# Designing a nanobody against a prophage protein

The nanobody in this study covers a patch of a prophage protein where helices meet loops. The helices offer hydrophobic side chains bordered by charged ones, while the loops expose backbone groups available for hydrogen bonding.

Target sequence: MSTPLKMELLIDGKKQTFTESFIPAGRILDALDLIETDNSDRKLRDVFEERVAFLAKVFTNPLATTEAIWNGFNAIDFDDRTFAIICKVAGVNPKKLQMATTPE

Starting nanobody: QVQLVESGGGLVQAGGSLRLSCAASGIDISFYDMAWYRQDPGKQRALVARITKDEDIDYDDSVKGRFTISRDNAKNTVHLQMNSLKPEDTAVYYCNAFWFSVRLKYWGQGTQVTVSS

Predicted structure:
């Protein structure tokens, strides 16, 4: 049916891939909140902290802690890579969403 | 504090050209989708041209082939080259910066473009 959700982290100098084949439907609502919330009055730090907390909730492997997630992504592509995972949980295509979204 | 400052608007005869500029401060536009919107009295702002942080470009059908959006991330500026101007292009034009994936947005104060017959 659908491709399993994956997250690749660098842990102790080596790539480790985390996989989830079953994701409770409630995570869709969490993902949509992350995608749809206007953050213009918020610190970027707080927005990214919420993303990491979401990822740690979705990936059930005990090694996928918030600390491991913060340390395992390259800072330069953290936004793009974590957003792609959130969009996959929500069932949205990030490029289509980007082109369809107005800043209001 | 973030500021987007538009310039380059004004009065021009039909068939003429204008170049709008948007200078950003307080943000690094390399993280932002940049766009020009227009507003007609009593209407919502409408997209004219957008250039994403990855340089994908989208134009309203009415301006394709006449307008060109560009960005210079090193100078933190965005431009709209407006050629073959028509009276219907008359509007207030706004610069917009949008960090789509975090939904962080800023607007300029607008610059008037008036195209006379």
């Amino acid at each position: 049916m659908s491709t399993p959700l994956k997250m690749e982290l660098l842990i102790d100098g080596k790539k480790q891939t985390f996989t989830e084949s079953f994701i409770p439907a409630g995570r869709i609502l969490d993902a949509l909140d992350l995608i749809e919330t206007d953050n213009s009055d918020r610190k970027l730090r707080d927005v990214f902290e919420e993303r990491v907390a979401f990822l740690a909730k979705v990936f059930t492997n005990p090694l996928a802690t918030t600390e491991a997630i913060w340390n395992g992504f390259n800072a330069i592509d953290f936004d793009d890579r974590t957003f792609a995972i959130i969009c996959k949980v929500a069932g949205v295509n990030p490029k289509k969403l980007q082109m369809a979204t107005t800043p209001e | 504090q973030v500021q987007l400052v538009e310039s380059g608007g004004g009065l021009v005869q039909a068939g003429g050209s204008l170049r709008l500029s948007c200078a950003a401060s307080g943000i690094d536009i390399s993280f932002y989708d940049m766009a020009w919107y227009r507003q007609d009295p009593g209407k919502q702002r409408a997209l004219v041209a957008r250039i994403t942080k990855d340089e994908d470009i989208d134009y309203d059908d009415s301006v394709k082939g006449r307008f060109t959006i560009s960005r210079d991330n090193a100078k933190n500026t965005v431009h709209l080259q407006m050629n073959s101007l028509k009276p219907e292009d008359t509007a207030v034009y706004y610069c917009n910066a949008f960090w789509f994936s975090v939904r962080l947005k800023y607007w300029g104060q607008g610059t008037q473009v008036t195209v006379s017959s």

All structures and outcomes here are computational predictions, and no effect on binding has been measured in an experiment. Residues are numbered sequentially along each chain, without an antibody numbering scheme. Each variant is compared with the parent sequence, the best design up to that point. Replacements are always in the nanobody, and target residues are identified as such.

1. The first variant combines Asp56Glu in CDR2 with Leu104Ser in CDR3. Asp56 forms a salt bridge with target Lys95, and Leu104 rests against target Ser40. The modelled interface is about as good as before, so the parent stays. Glu56 finds no steady partner and Ser104 only grazes target Asn39 and Ser40, suggesting that neither original contact is essential.

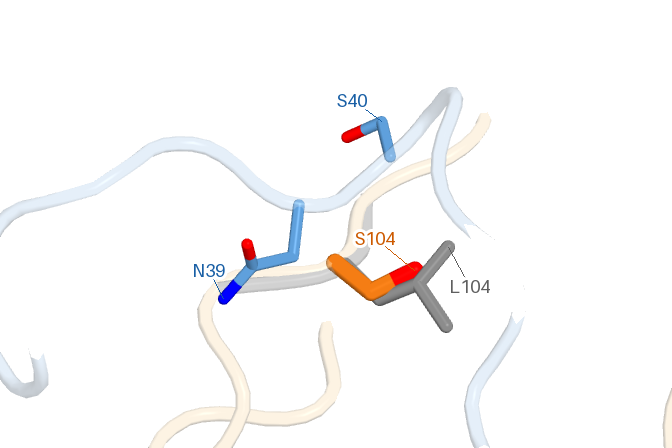
Leu104Ser beside target Asn39 and Ser40, with the old side chain in gray, the new one in orange and target residues in blue. Dashes in these pictures mark polar contacts in a single prediction; the discussion ignores those that don't recur across predictions.

2. Trp99Asp and Phe100Val replace neighboring CDR3 aromatics. Trp99 touches target Leu44, Phe48 and Asp79, hydrogen bonding to the last; Phe100 contacts target Phe83, Leu97, Gln98 and Thr101. The pair is predicted to destabilize the complex severely, leaving no reliable binding arrangement. Likely causes are lost hydrophobic bulk and a negative charge introduced near target Asp79.

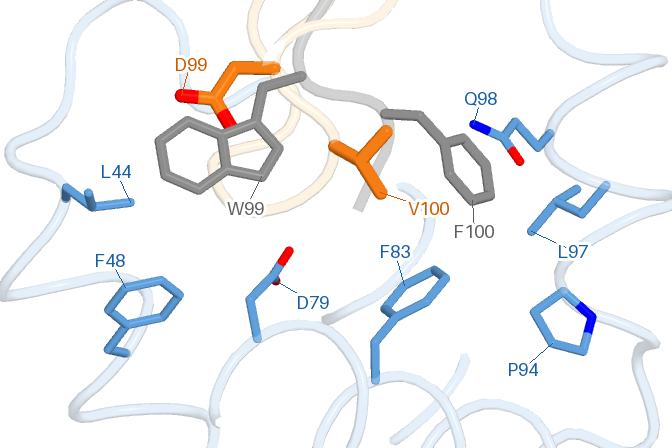
Trp99Asp and Phe100Val overlaid on the parent's pose, near target Leu44, Phe48, Asp79 and Phe83.

3. Phe100Ile comes with Ser101Thr. Beside the Phe100 ring, Ser101 touches target Phe83 and hydrogen bonds to target Asp79 and, through its backbone, target Arg51. The modelled interface deteriorates sharply, and the nanobody's position becomes uncertain. Both replacements keep the general chemistry but add a branch near the backbone, so shape may matter here.

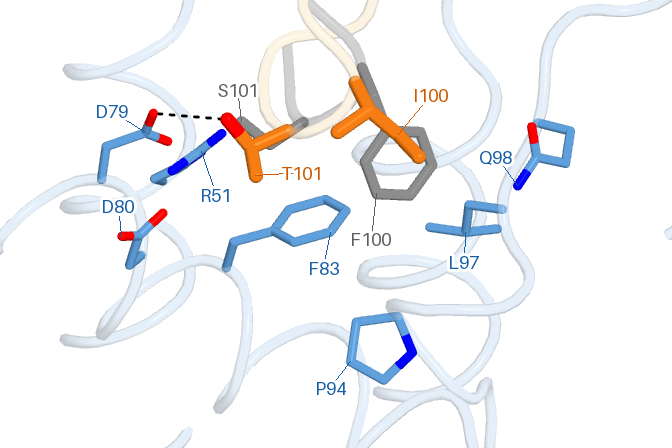
Phe100Ile and Ser101Thr among target Arg51, Asp79, Phe83 and Leu97.

4. Arg50Gly removes a CDR2 side chain that hydrogen bonds to the backbone of target Met99 and Thr101, while Ser101Asp changes the partner of target Asp79. This is expected to hurt greatly, and no dependable pose emerges. Glycine cannot supply arginine's bonds, and aspartate would face another acid; either could be responsible.

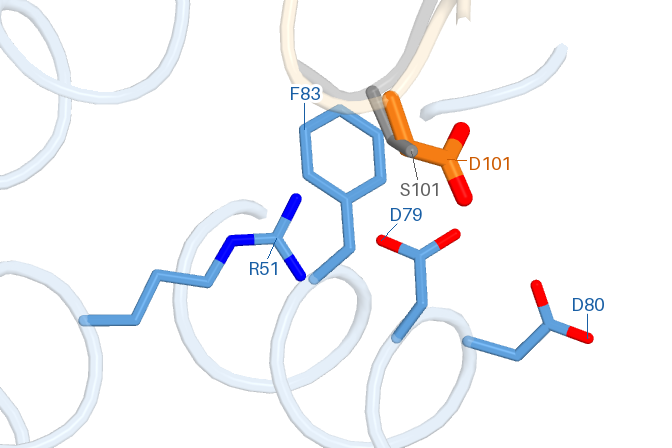
Ser101Asp with target Arg51, Asp79, Asp80 and Phe83.

5. Asp56Ile and Leu104Ile revisit the contacts with target Lys95 and Ser40, respectively. The modelled interface improves, and this variant becomes the parent sequence. Ile56 has no steady target contact, but Ile104 lies against both Asn39 and Ser40 of the target. A closer fit to that loop may explain the gain, although neither replacement is tested alone.

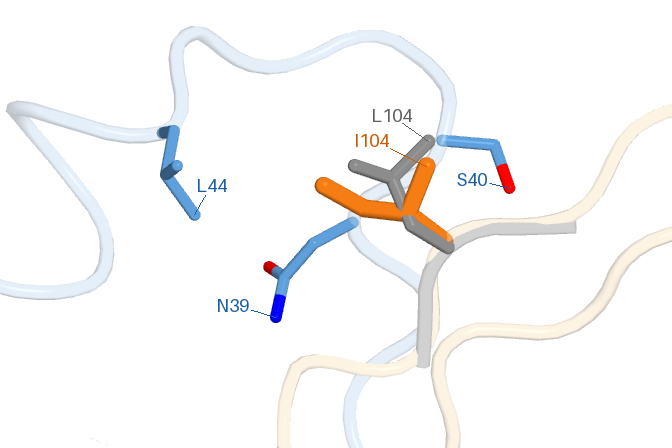
Leu104Ile near target Asn39, Ser40 and Leu44.

6. Ser101Gly and Ile104Ser shrink the residues facing target Asp79 and the target's Asn39–Ser40 loop. A large destabilization is predicted, with no trustworthy placement of the nanobody. Serine at 104 was tolerated in variant 1, so suspicion falls on glycine, which lacks the hydroxyl for bonding to target Asp79 and may loosen CDR3.

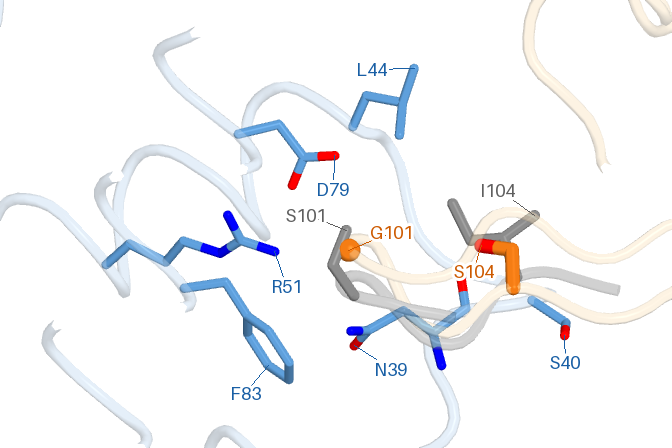
Ser101Gly and Ile104Ser with target Asn39, Ser40, Arg51 and Asp79.

7. Ile104Ser, at the same target loop, is now paired with Asp58Asn in CDR2, where Asp58 just brushes target Met99. The modelled interface deteriorates. Asn58 has no lasting contact, Ser104 hardly reaches the loop, and nanobody Lys105 loses its salt bridge to target Asp38. Looser packing may outweigh the hydrogen bonds gained elsewhere.

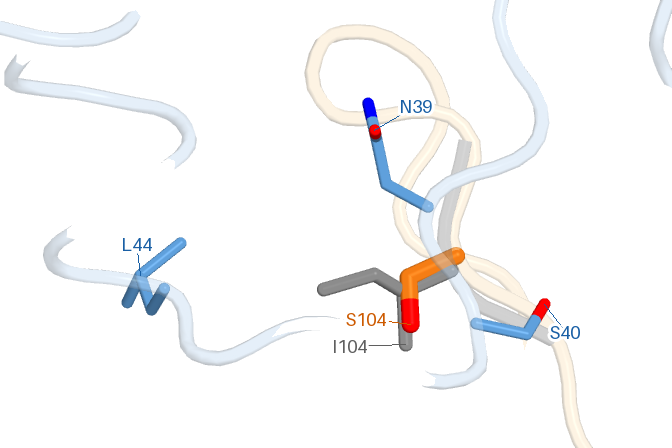
Ile104Ser beside target Asn39, Ser40 and Leu44.

8. Lys53Met replaces a CDR2 salt bridge partner of target Asp80, and Ile104Ala trims the side chain against target Asn39 and Ser40. Together they are expected to hurt. Met53 makes no steady contact and Ala104 only skims the loop. The missing charge pair and the reduced packing are both plausible causes.

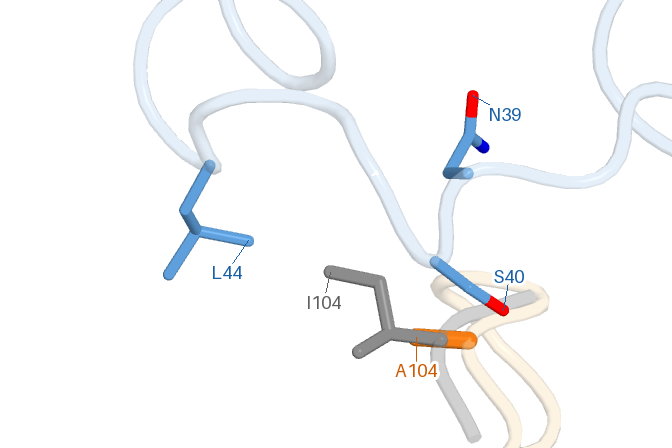
Ile104Ala near target Asn39, Ser40 and Leu44.

9. Next come Val102Leu and Lys105Ser in CDR3. Val102 nestles against target Leu44, Val47 and Phe48, while Lys105 contacts target Asp38, Pro103 and Glu104. Predicted stability is essentially unchanged, and the parent is retained. Leu102 still meets target Leu44 and Phe48, and both positions keep their backbone hydrogen bonds, to target Asn39 and Ser40 respectively. Those bonds may matter more than the lost lysine contacts.

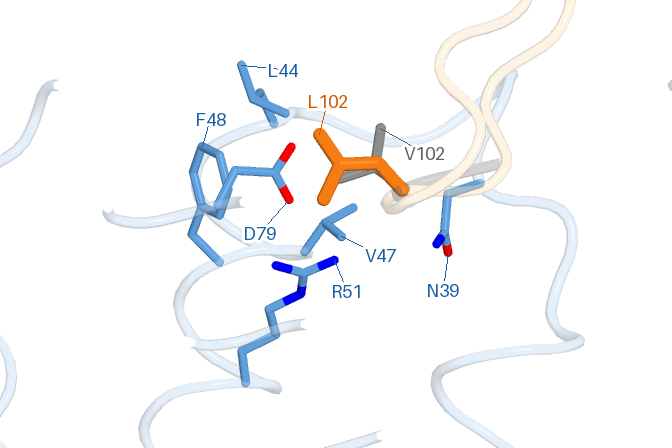
Val102Leu against target Asn39, Leu44, Val47 and Phe48.

10. Asn96Thr changes a CDR3 residue touching target Pro103, and Ile104Val shortens the one against target Asn39 and Ser40. The complex is predicted to be less stable. Val104 keeps its neighbors, but Thr96 has no steady partner and nanobody Lys105 separates from target Asp38. These modest contact changes do not clearly explain the decline.

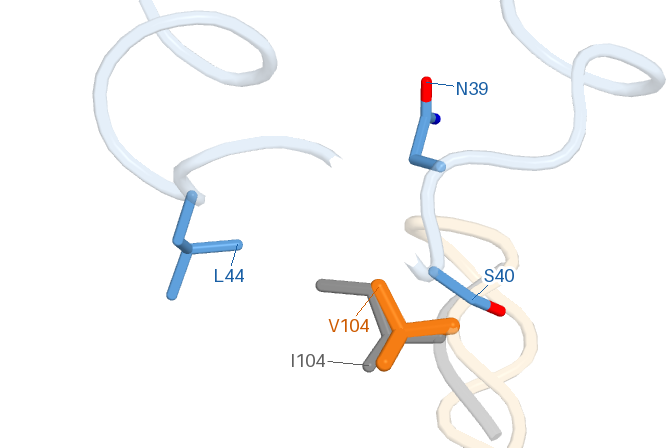
Ile104Val with target Asn39, Ser40 and Leu44.

11. Ile56Glu is combined with Arg103Gly in CDR3. Ile56 has no steady contact, whereas Arg103 lies along target Glu36 and Thr37 and hydrogen bonds to the backbone of target Ile35 and Asn39. The pair is expected to help and is carried forward. Glu56 forms a salt bridge with target Lys95, and Gly103 preserves the backbone bond to target Asn39. Glu56 made no such bridge in variant 1, so glycine may let the nanobody settle differently.

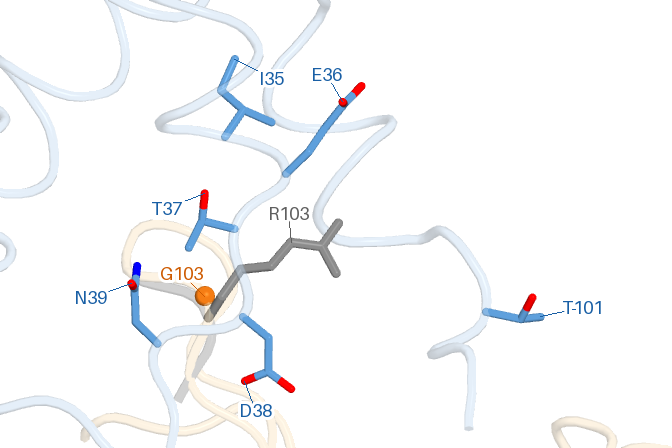
Arg103Gly along the target stretch from Ile35 to Asn39.

12. Asn96Gln lengthens a residue now grazing target Thr102, and Ser101Glu replaces the hydroxyl bonded to target Asp79. The modelled interface worsens. Gln96 finds no steady partner. Glu101 retains the backbone bond to target Arg51, but its carboxylate sits close to target Asp79 and Asp80, where repulsion is likely.

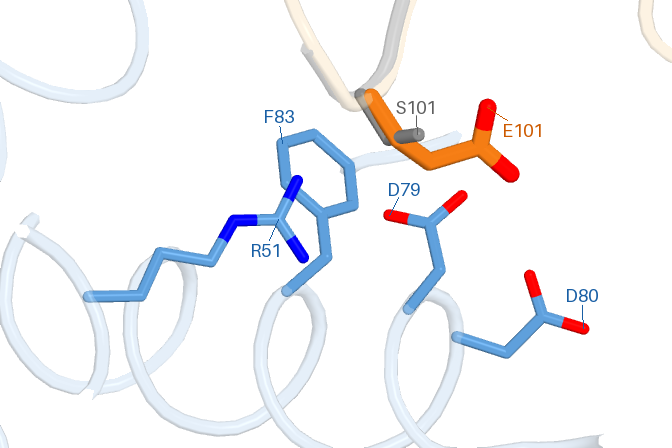
Ser101Glu among target Arg51, Asp79, Asp80 and Phe83.

13. Ser101Asp again alters the partner of target Asp79, this time with Gly103His at the backbone contact to target Asn39. The predicted destabilization is severe, and the binding geometry is unresolved. Histidine's role is unclear, but every variant with an acid at 101 has fared poorly, consistent with charge repulsion.

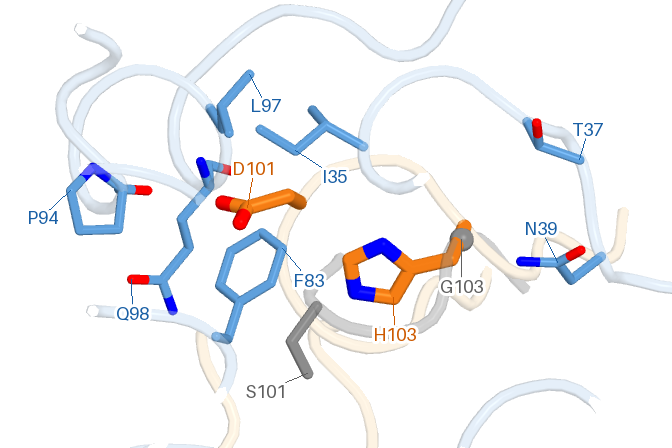
Ser101Asp and Gly103His overlaid on the parent's pose, with target Thr37, Asn39, Phe83 and Leu97.

14. Asn96Ser accompanies Trp99Glu. Asn96 has only its faint contact with target Thr102, while Trp99 touches target Leu44 and hydrogen bonds to target Asp79. The modelled interface deteriorates so far that no credible pose remains. As in variant 2, an acid probably suits neither of tryptophan's neighbors.

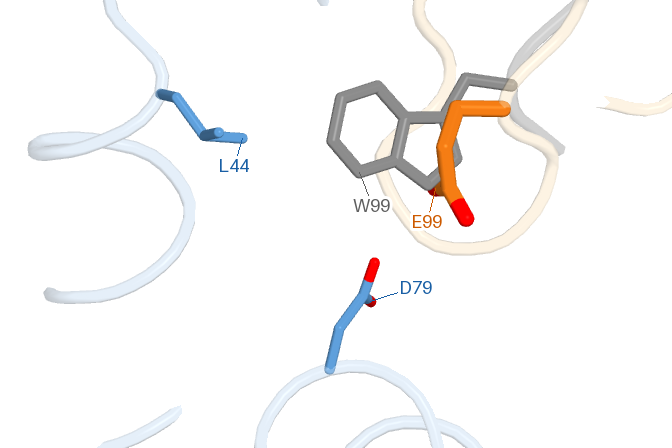
Trp99Glu near target Leu44 and Asp79.

15. Ile104Ser returns with Tyr106Phe in CDR3. Ile104 rests on target Asn39 and Ser40, and Tyr106 makes only glancing contact with the latter. The combination is predicted to stabilize the complex and becomes the new parent. Ser104 now hydrogen bonds to the backbone of target Asn39, while Phe106 settles against target Ser40. Earlier Ser104 variants showed no such bond, so its value seems to depend on the surrounding residues, perhaps Gly103 or Phe106.

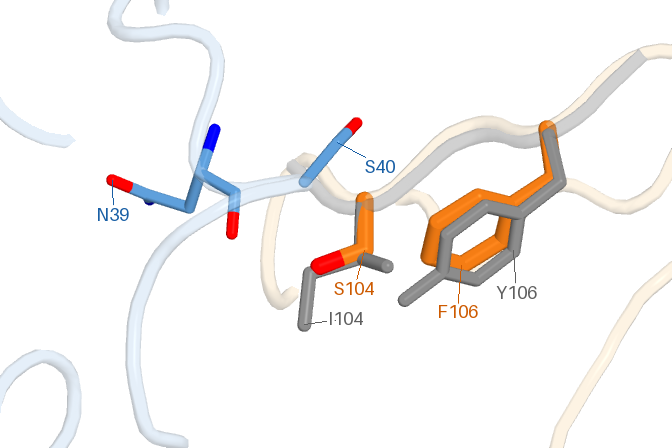
Ile104Ser and Tyr106Phe beside target Asn39 and Ser40.

16. Val102Arg and Lys105Arg replace residues touching target Leu44 and Phe48, and target Ser40 and Glu104, respectively. They are expected to hurt badly, and the nanobody cannot be placed with confidence. The likelier culprit is Arg102, which would bring a long, charged side chain into a hydrophobic site that accepted valine and leucine.

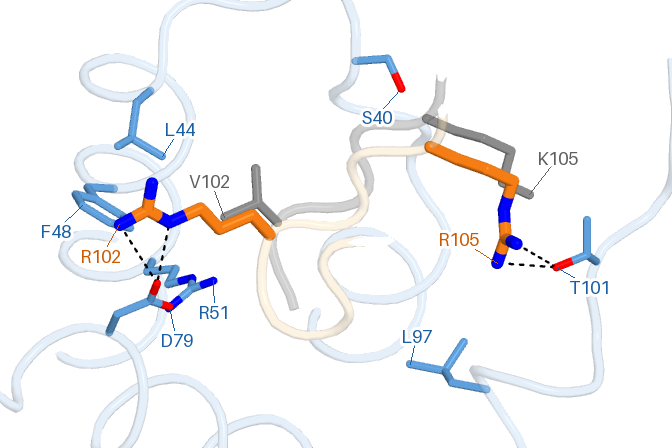
Val102Arg and Lys105Arg with target Ser40, Leu44, Phe48 and Arg51.

17. Arg50Lys is paired with Phe106Leu. Arg50 now hydrogen bonds to the backbone of target Met99 and Ala100, and Phe106 covers target Ser40. Predicted stability falls steeply, leaving the pose in doubt. Lysine keeps the charge but may not reproduce arginine's bonding geometry, and leucine lacks the flat ring.

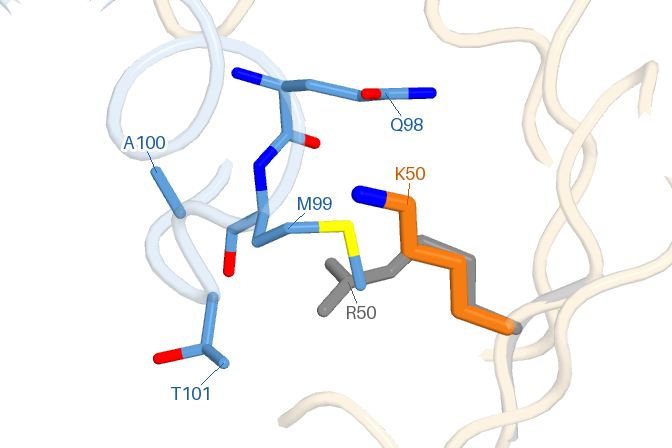
Arg50Lys overlaid on the parent's pose, beside target Gln98, Met99, Ala100 and Thr101.

18. Glu56Gln neutralizes the partner of target Lys95, while Trp99Tyr changes the ring beside target Leu44 and Asp79. The modelled interface deteriorates greatly, with no convincing arrangement of the chains. Earlier designs managed without the salt bridge, so tyrosine is the stronger suspect: its ring is smaller and its hydrogen bond donor sits elsewhere.

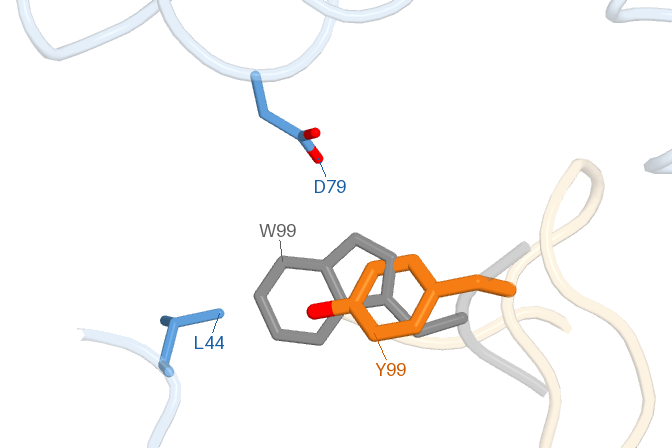
Trp99Tyr overlaid on the parent's pose, near target Leu44 and Asp79.

19. Phe98Leu changes a CDR3 residue lightly touching target Leu97 and Gln98. Val102Pro replaces the one that contacts target Leu44 and Phe48 and bonds through its backbone to target Asn39. The pair is predicted to be strongly destabilizing and yields no reliable pose. Proline has no backbone NH and restricts loop shape, which could disrupt the pairing with the target, although Leu98 may contribute.

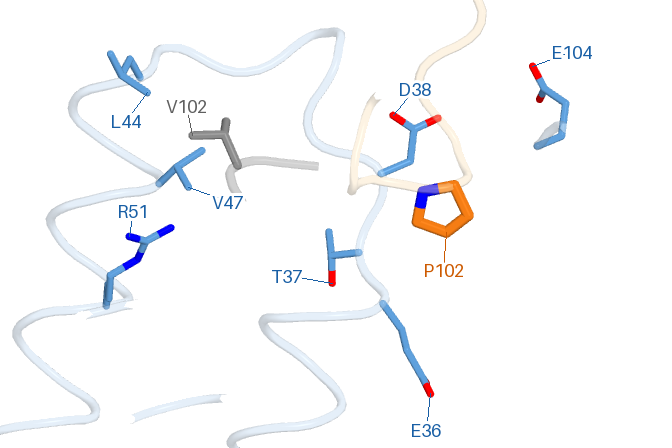
Val102Pro overlaid on the parent's pose, with target Thr37, Asp38, Leu44 and Val47.

The best design is variant 15, which differs from the start by Asp56Glu, Arg103Gly, Leu104Ser and Tyr106Phe. Its interface is modelled with confidence and is predicted to be far better than the original.

Final nanobody: QVQLVESGGGLVQAGGSLRLSCAASGIDISFYDMAWYRQDPGKQRALVARITKDEEIDYDDSVKGRFTISRDNAKNTVHLQMNSLKPEDTAVYYCNAFWFSVGSKFWGQGTQVTVSS

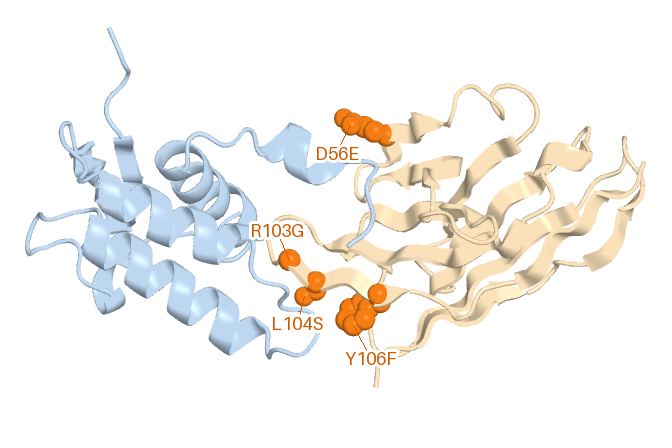
The final complex, with the target in pale blue, the nanobody in pale orange and side chains that differ from the start as orange spheres.

The predictions favor a CDR3 whose core matches the target's helices: tryptophan at 99 for target Leu44 and Asp79, phenylalanine at 100 for target Phe83, serine at 101 for target Asp79, and valine or leucine at 102 for target Leu44 and Phe48. Nanobody Arg50 appears to add support by bonding to the backbone around target Met99.

Along the target's Asn39–Ser40 loop, the models favor backbone hydrogen bonds from nanobody positions 102, 103 and 105, with the combination of Gly103, Ser104 and Phe106. Glu56 can reach target Lys95, though that salt bridge seems optional.

Because replacements came in pairs, individual preferences remain inferences. The predictions argue against acids at nanobody positions 99 and 101, arginine or proline at 102, and even conservative changes to Arg50, Trp99, Phe100 or Ser101.